Nanobody substitutions against a winged helix-turn-helix protein from Dokdonella

The surface that this nanobody covered consisted mainly of two helical stretches of the target and the loops beside them. It offered a patch of tyrosine, leucine and alanine side chains, bordered by acidic residues and arginines. The target was a winged helix-turn-helix domain-containing protein from Dokdonella, and the sequence used may be just one domain of it.

Target sequence: MRSPITYLFDDFRLDRSARELRRDGVPVTVPTRVFDCLLYLIENRERAVGRDELVAALWGRVDVSDAQLGQIVLRARRAIGDDGNDQRYIRTMPKFGYRWLA

Starting nanobody: QVQLQESGGGLVQAGGSLRVSCAASGRTSGFLATAWFRQAPGKEREFLAAMRWNDNTDYGDSVRGRFTISRDYAKNSVDLQLDGLRPEDTAVYYCAALVKPGDRLEADSYNYWGQGTQVTVSS

The two are predicted to dock like this:
Amino acid sequence: MRSPITYLFDDFRLDRSARELRRDGVPVTVPTRVFDCLLYLIENRERAVGRDELVAALWGRVDVSDAQLGQIVLRARRAIGDDGNDQRYIRTMPKFGYRWLA
Amino acid sequence: QVQLQESGGGLVQAGGSLRVSCAASGRTSGFLATAWFRQAPGKEREFLAAMRWNDNTDYGDSVRGRFTISRDYAKNSVDLQLDGLRPEDTAVYYCAALVKPGDRLEADSYNYWGQGTQVTVSS
């Protein structure tokens, strides 16, 4: 049985089943790993997600550089109009990881 | 505290089918994957299939095409459909959860294990 889970924030809609991000009904094209970054942070929004946990979720392994992870997070922020200075949706938790702010 | 409970094992004739289910209880946030392994007497645990948090799947080579892993969101279970069963599929079938970074194919990477359910395939 498939769950019809959709996450709504501002003018965005993230559909888990369709694996689609839309803004005002218009698809926002993102790579699979960027989509998974958004989805994982949103689904675990009750807590901060540690660096190694996020890396494992996105790559399935732990031998990923901070630069590689940082690029995925940067692209995730850009996809939803967030940025590293304002951190409206994805907050960097220094020396730990990231957290979704809703 | 995470607990995993397998069910659905039993006796079946060769060529038959069974569905085994893995129910999780307790805090299940942060599961990176839920997987099925099996262990026949005198053998090491063998990886069968894994369901990742994002619903991507992995299958062991020996069971690809015969076994199907699926998720039931309402029951919070991860099920394995066993088709085309043969006597050599006789084993205890185990559910396991990966909650720390690790290799999804390696039993030693898994952090929580169920008690197992016996599947016996008669000729």

Every structure and effect described here was computed by prediction, and none was measured. Residues are numbered sequentially along each chain, without an antibody numbering scheme.

In the starting model, the binder's Trp53, in CDR2, lay against the target's Asp36, Leu39, Tyr40 and Ala57. It also hydrogen bonded to the backbone of Ala57 and, through its own backbone, to Arg16. Next to it, Asn54 hydrogen bonded to the target's Asp36, and Asp55 formed a salt bridge with the target's Arg16. Leu32 of CDR1 rested on the target's Tyr40 and Ala57, and Pro101 of CDR3 on its Asp52, Ala56 and Val62. The framework residue Tyr73 touched the target's Arg2 and hydrogen bonded to Arg16.

Trial 1. With S29L+R104K, the complex was predicted to be far looser than with the starting design. The binder's Ser29, in CDR1, had only brushed the target's Asn44, Glu46 and Arg47, and its Arg104, in CDR3, had grazed the target's Gly60. The variant could not be placed reliably on the target. Lysine kept the positive charge, whereas leucine brought a greasy side chain to a polar edge, but the pair did not separate these effects.

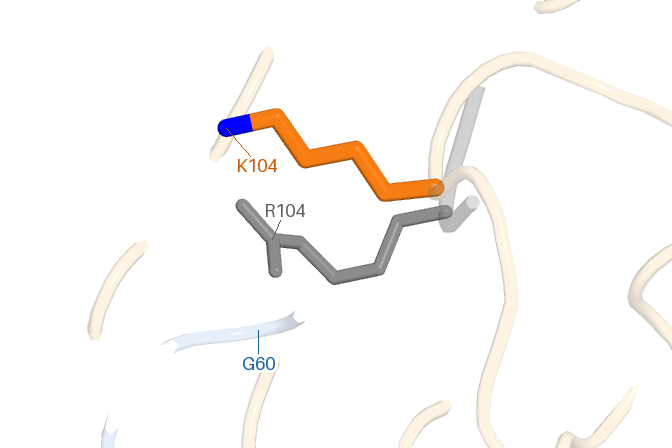
R104K near the target's Gly60, with the variant laid onto the earlier pose, the old side chain in gray, the new one in orange and target residues in blue. The close-ups each come from a single predicted structure, whose polar contacts are dashed; the text follows the consensus of the predictions, so the two can differ.

Trial 2. Between the starting design and the R27D+S29L variant, the starting design was by far the better predicted binder. Arg27, in CDR1, had made no steady contact with the target, and again no dependable pose emerged. Suspicion fell on the leucine shared with trial 1, although reversing a charge in the same loop could also have mattered.

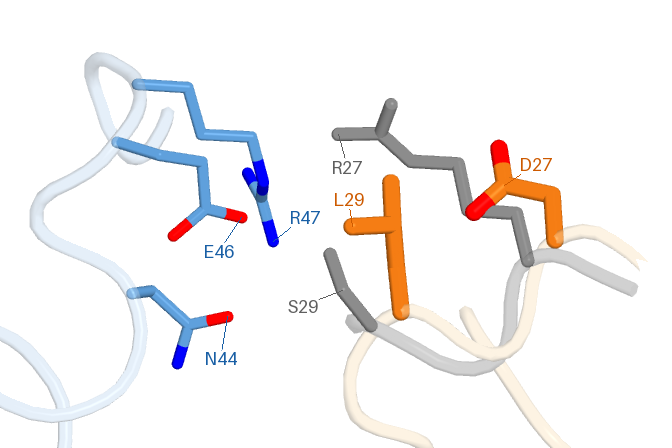
R27D and S29L laid onto the earlier pose, with the target's Asn44, Glu46 and Arg47.

Trial 3. Following W53Y+P101L, the target was expected to be bound far worse than by the starting design. The binder's Trp53 had covered the patch around the target's Leu39, Tyr40 and Ala57, while Pro101 had held CDR3 against Asp52, Ala56 and Val62. The model found no convincing arrangement for the variant. Tyrosine has a smaller ring system with a differently placed hydrogen bond donor, and leucine lacks proline's restraint on the backbone, so either substitution could have been responsible.

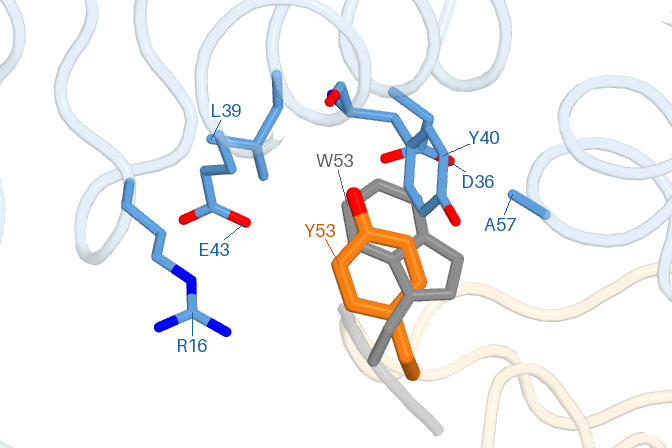
W53Y with the target's Arg16, Asp36, Leu39, Tyr40, Glu43 and Ala57.

Trial 4. The binder bearing G30H+E106R was predicted to form a tighter complex than the starting design. In CDR1, His30 lightly touched the target's Tyr40, Asn44 and Arg47, as Gly30 had, and gave up a faint contact with Glu53. Position 106, in CDR3, had no steady target contact as either residue. The new interaction was a hydrogen bond from the backbone of the binder's Ser29 to the target's Asn44. Replacing a flexible glycine may have steadied CDR1, or the charge reversal may have suited the acidic residues on this face, but neither was tested alone. Both substitutions were carried forward as the best design so far.

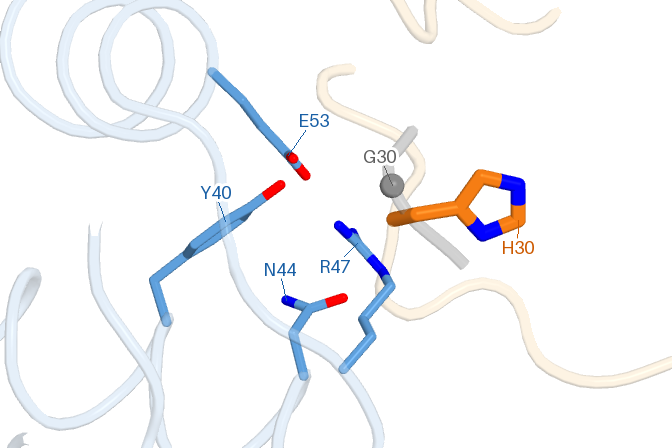
G30H with the target's Tyr40, Asn44, Arg47 and Glu53.

Trial 5. Of the best design so far and its D108L variant, neither was the better predicted binder. This CDR3 position made no steady contact with the target as aspartate or leucine, which probably explains why exchanging a charge for a hydrophobic group mattered so little. The substitution was not kept.

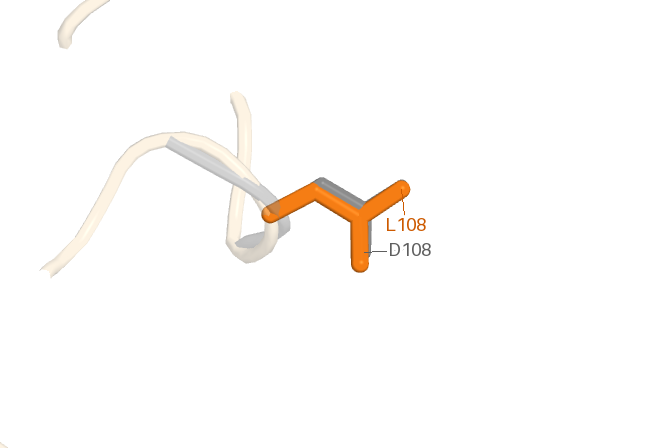
D108L, with no target residue close enough to be drawn.

Trial 6. After D55A+P101D, modelled binding was far weaker than for the best design so far. The binder's Asp55 had paired with the target's Arg16, and Pro101 had rested on the target's Ala56 and Val62. The variant had no trustworthy pose. Alanine could not make the salt bridge, and the new aspartate would have brought a charge to a nonpolar contact near the target's acidic Asp52. Both were plausible costs, and their shares remained unknown.

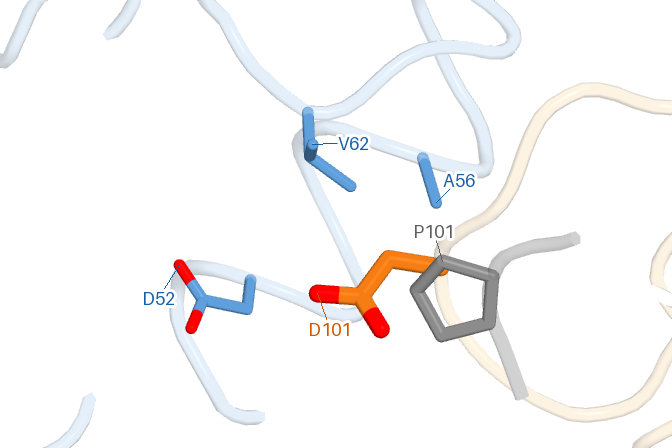
P101D with the target's Asp52, Ala56 and Val62.

Trial 7. With S29L alone, the predicted complex was far looser than with the best design so far. The binder's Ser29 had by now been hydrogen bonding to the target's Asn44 through both backbone and side chain, and the leucine variant could not be docked with any certainty. This substitution was therefore damaging by itself and could account for trials 1 and 2. Since the starting design lacked those hydrogen bonds, the likelier common cause was a bulky, nonpolar group at a site suited to a small, polar one.

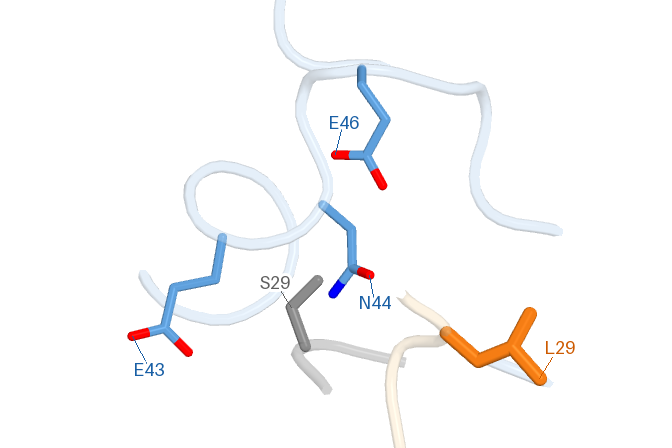
S29L laid onto the earlier pose, with the target's Glu43, Asn44 and Glu46.

Trial 8. Set against the R27K+D55Y variant, the best design so far was expected to be much the better binder. The binder's Arg27 had only skimmed the target's Glu46, and lysine preserved its charge. Tyrosine at position 55, however, replaced the carboxylate facing the target's Arg16 with a large neutral ring. No reliable pose was found. As in trial 6, loss of the salt bridge was a reasonable explanation, though a second substitution again prevented a firm assignment.

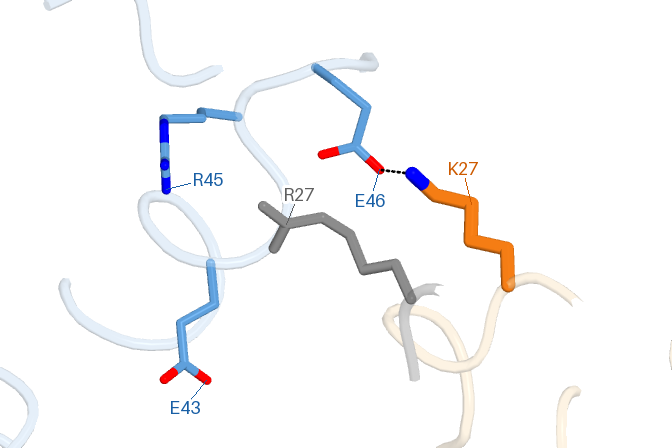
R27K with the target's Glu43, Arg45 and Glu46.

Trial 9. Following W53S+N54Y, the target was predicted to be held far more weakly than by the best design so far. Serine removed the broad indole that had covered the target's Leu39, Tyr40 and Ala57, and tyrosine replaced the amide that had hydrogen bonded to its Asp36. With two adjacent CDR2 contacts altered at once, the model could not settle on a placement, and neither substitution could be singled out.

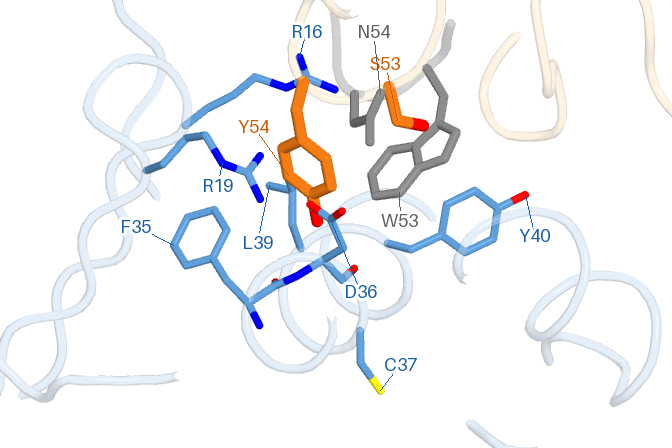
W53S and N54Y laid onto the earlier pose, with the target's Arg16, Arg19, Phe35, Asp36, Cys37, Leu39 and Tyr40.

Trial 10. The complex carrying L32M was computed to be looser than that of the best design so far. The binder's Leu32 had sat against the target's Tyr40 and Ala57, whereas methionine lay against Glu53 and Ala56. The backbone hydrogen bond from the binder's Ser29 to the target's Asn44 also disappeared. Hydrophobic character alone was apparently insufficient here, and the branched shape of leucine probably fitted beside Tyr40 better than a longer, flexible chain.

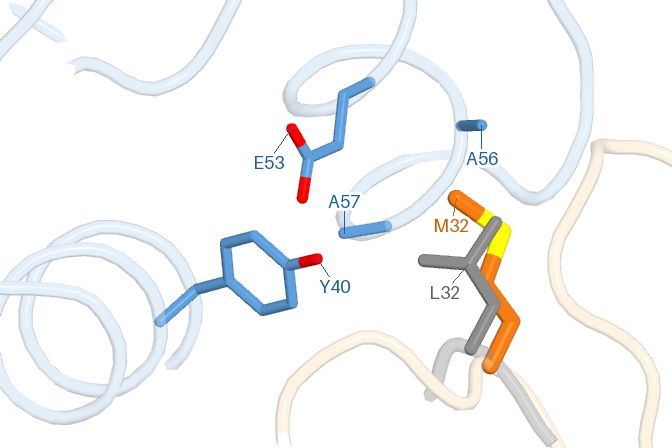
L32M with the target's Tyr40, Glu53, Ala56 and Ala57.

Trial 11. Between the N54Y variant and the best design so far, the prediction strongly favored the best design so far. The binder's Asn54 had hydrogen bonded to the target's Asp36, and the tyrosine variant gave no credible pose even with Trp53 intact. This substitution alone could thus explain trial 9. A long aromatic side chain probably could not present its donor where the short amide had.

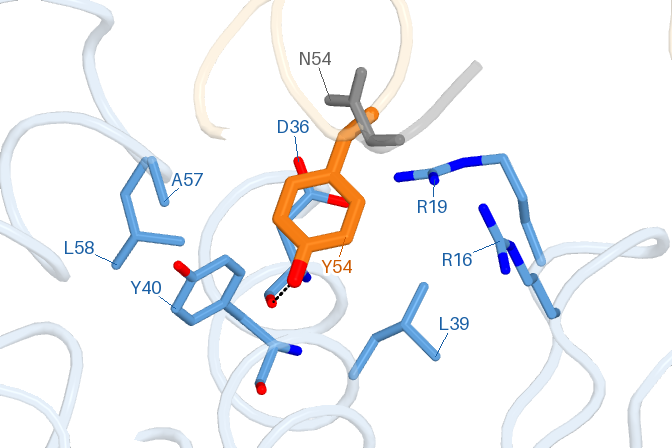
N54Y with the target's Arg16, Arg19, Asp36, Leu39, Tyr40, Ala57 and Leu58.

Trial 12. After N54W, the target was expected to be bound far worse than by the best design so far. The amide that had bonded to the target's Asp36 was again gone, and the binder's position was again uncertain. Tryptophan and tyrosine can both donate a hydrogen bond, so the two results suggested that size and geometry mattered at this site.

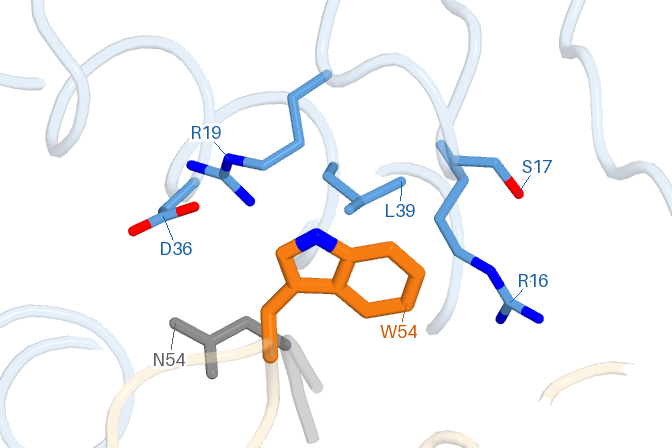
N54W with the target's Arg16, Ser17, Arg19, Asp36 and Leu39.

Trial 13. With A107Y, the predicted complex was about as tight as with the best design so far. Neither alanine nor tyrosine at this CDR3 position engaged the target steadily, so the extra ring apparently had nothing to act on. Alanine was retained.

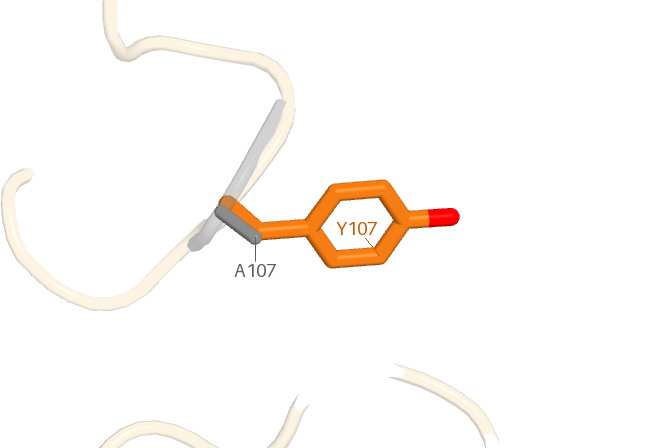
A107Y, with no target residue near enough to be shown.

Trial 14. Of the K100P variant and the best design so far, the variant was the better predicted binder. Position 100 made no steady target contact before or after, but its CDR3 neighbors changed. Pro101 gained contact with the target's Glu53 and left Ala56, and Arg104 formed a backbone-to-backbone hydrogen bond with the target's Gly60. Consecutive prolines may have stiffened the loop in a suitable shape. The improvement came despite the loss of the hydrogen bonds from the binder's Ser29 backbone to Asn44 and from its Tyr73 to Arg16. K100P joined G30H+E106R in the best design so far.

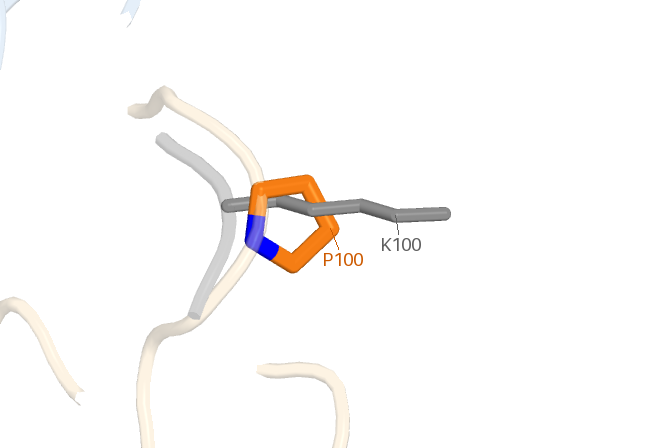
K100P, with no target residue close enough to be drawn.

Trial 15. Following D103E+R104G, modelled binding was weaker than for the best design so far. The binder's Asp103 had brushed the target's Gly60 and Arg61, and Arg104 had made the backbone bond to Gly60. Neither replacement kept a steady contact. The pose shifted, Pro101 left the target's Asp52 and Glu53, and Pro100 met Glu53 instead. Glycine can make the same backbone bond as arginine, so its loss pointed to a change in how the loop sat.

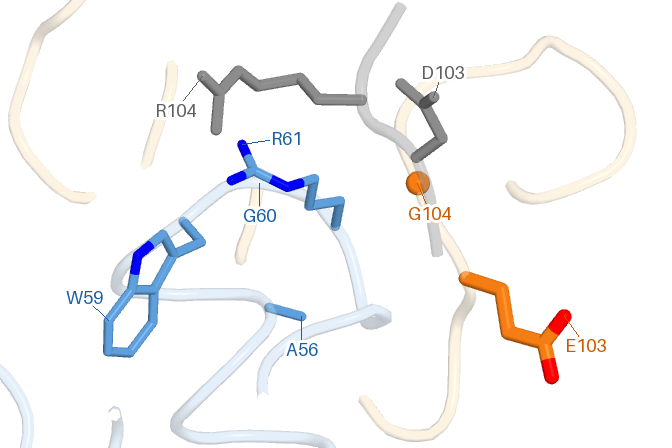
D103E and R104G with the target's Ala56, Trp59, Gly60 and Arg61.

Trial 16. The binder bearing only D103E was predicted to form a looser complex than the best design so far. Glutamate again lost the light contacts with the target's Gly60 and Arg61, the pose shifted, and Pro100 took over Glu53 as Pro101 left both it and Asp52. The bond to Gly60 vanished even with Arg104 present, and a new hydrogen bond from the binder's Arg52 to the target's Ala57 backbone did not compensate. One extra methylene thus reproduced the changes of trial 15, perhaps because the shorter aspartate supported the turn in CDR3.

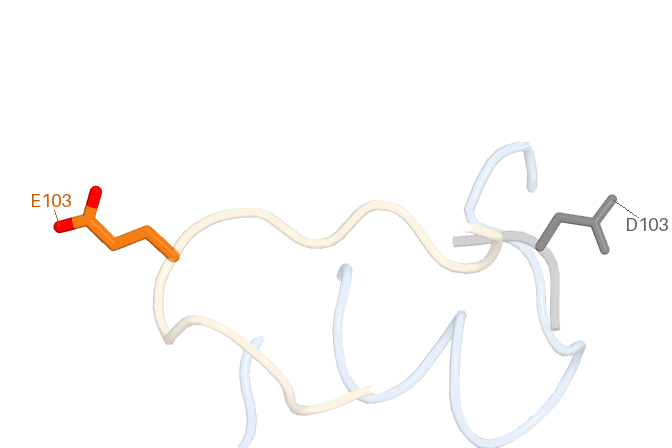
D103E, with the old binder laid onto the new pose and no target residue close enough to be drawn.

Trial 17. Compared with the G102A+R104E variant, the best design so far was by far the better predicted binder. The binder's Gly102 had lain lightly along the target's Ala56, Gly60, Arg61 and Val62, but alanine grazed only Arg61. Glu104 lost the bond to Gly60, and the contact with the target's Glu53 passed from Pro101 to Pro100, while Leu32 picked up Ala56. A methyl group in a close-fitting turn or the reversed charge could each have disturbed the loop.

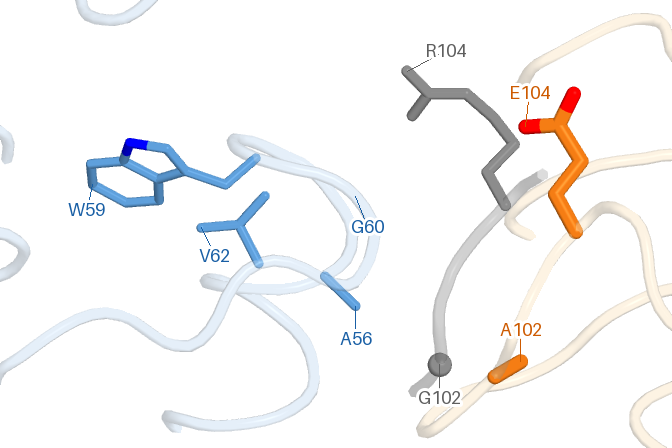
G102A and R104E with the target's Ala56, Trp59, Gly60 and Val62.

Trial 18. After L32T+P101V, the target was expected to be bound far more weakly than by the best design so far. The shorter, more polar Thr32 only grazed the target's Tyr40 and no longer reached Ala57. Val101 preserved proline's contacts with the target's Asp52 and Glu53, and Pro100 also met Glu53, but Arg104 lost its bond to Gly60. The poorer fit at position 32 agreed with trial 10, although a less constrained CDR3 may have contributed too.

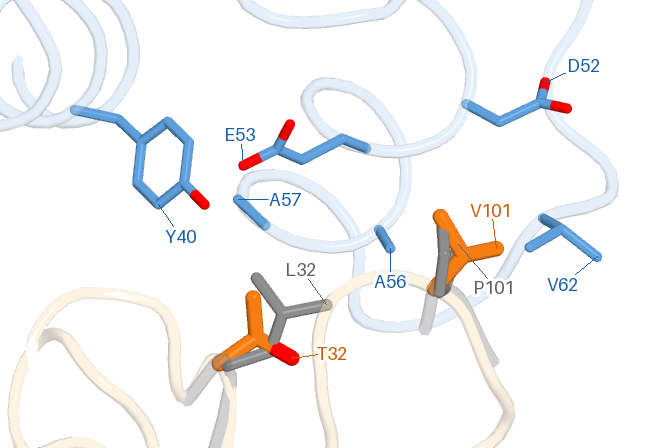
L32T and P101V with the target's Tyr40, Asp52, Glu53, Ala56, Ala57 and Val62.

Trial 19. With G102D+D103E, the computed complex was looser than with the best design so far. Both CDR3 positions lost their light contacts around the target's Gly60 and Arg61, and the pose shifted. Pro101 left the target's Asp52 and Glu53, Pro100 moved onto Glu53, and the bond from Arg104 to Gly60 broke. D103E had done much the same alone, so no separate cost could be assigned to G102D.

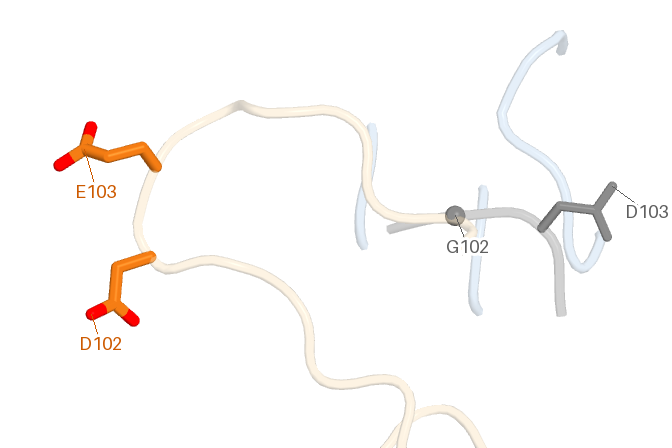
G102D and D103E, with the old binder laid onto the new pose and no target residue close enough to be drawn.

The best design overall was that of trial 14, carrying G30H+K100P+E106R. It was predicted to bind far better than the starting nanobody, although confidence in its modelled interface was only moderate.

Final nanobody: QVQLQESGGGLVQAGGSLRVSCAASGRTSHFLATAWFRQAPGKEREFLAAMRWNDNTDYGDSVRGRFTISRDYAKNSVDLQLDGLRPEDTAVYYCAALVPPGDRLRADSYNYWGQGTQVTVSS

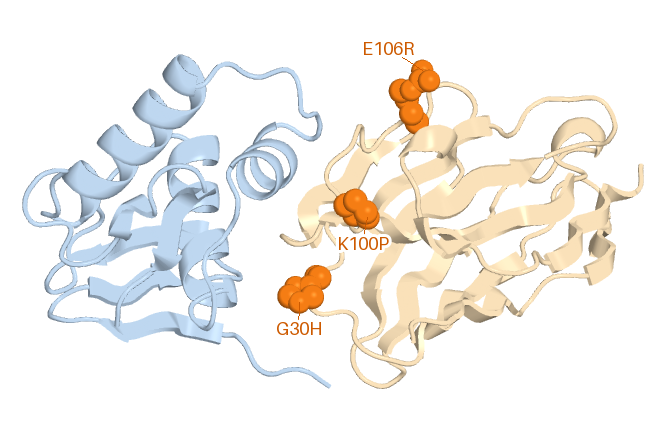
The whole final complex, with the target in pale blue, the binder in pale orange and the side chains that differ from the start as orange spheres.

For this target, the predictions favored keeping the central contacts and adjusting the loops around them. The binder's branched, hydrophobic Leu32 belonged against the target's Tyr40 and Ala57, and its compact, polar Asn54 beside Asp36. They also favored the large aromatic Trp53 over the patch at the target's Leu39 and Tyr40, the acidic Asp55 opposite Arg16, and Pro101 against Asp52 and Glu53, though these three were only ever replaced alongside other residues. In CDR3, proline at 100 and the short Asp103 appeared to help present the Arg104 backbone to the target's Gly60, while His30 and Arg106 were supported only as a pair. The substitutions to avoid were leucine at binder position 29, methionine at 32, large aromatics at 54 and glutamate at 103. Hydrophobic side chains at 107 or 108, which made no steady contact with the target, brought no predicted gain.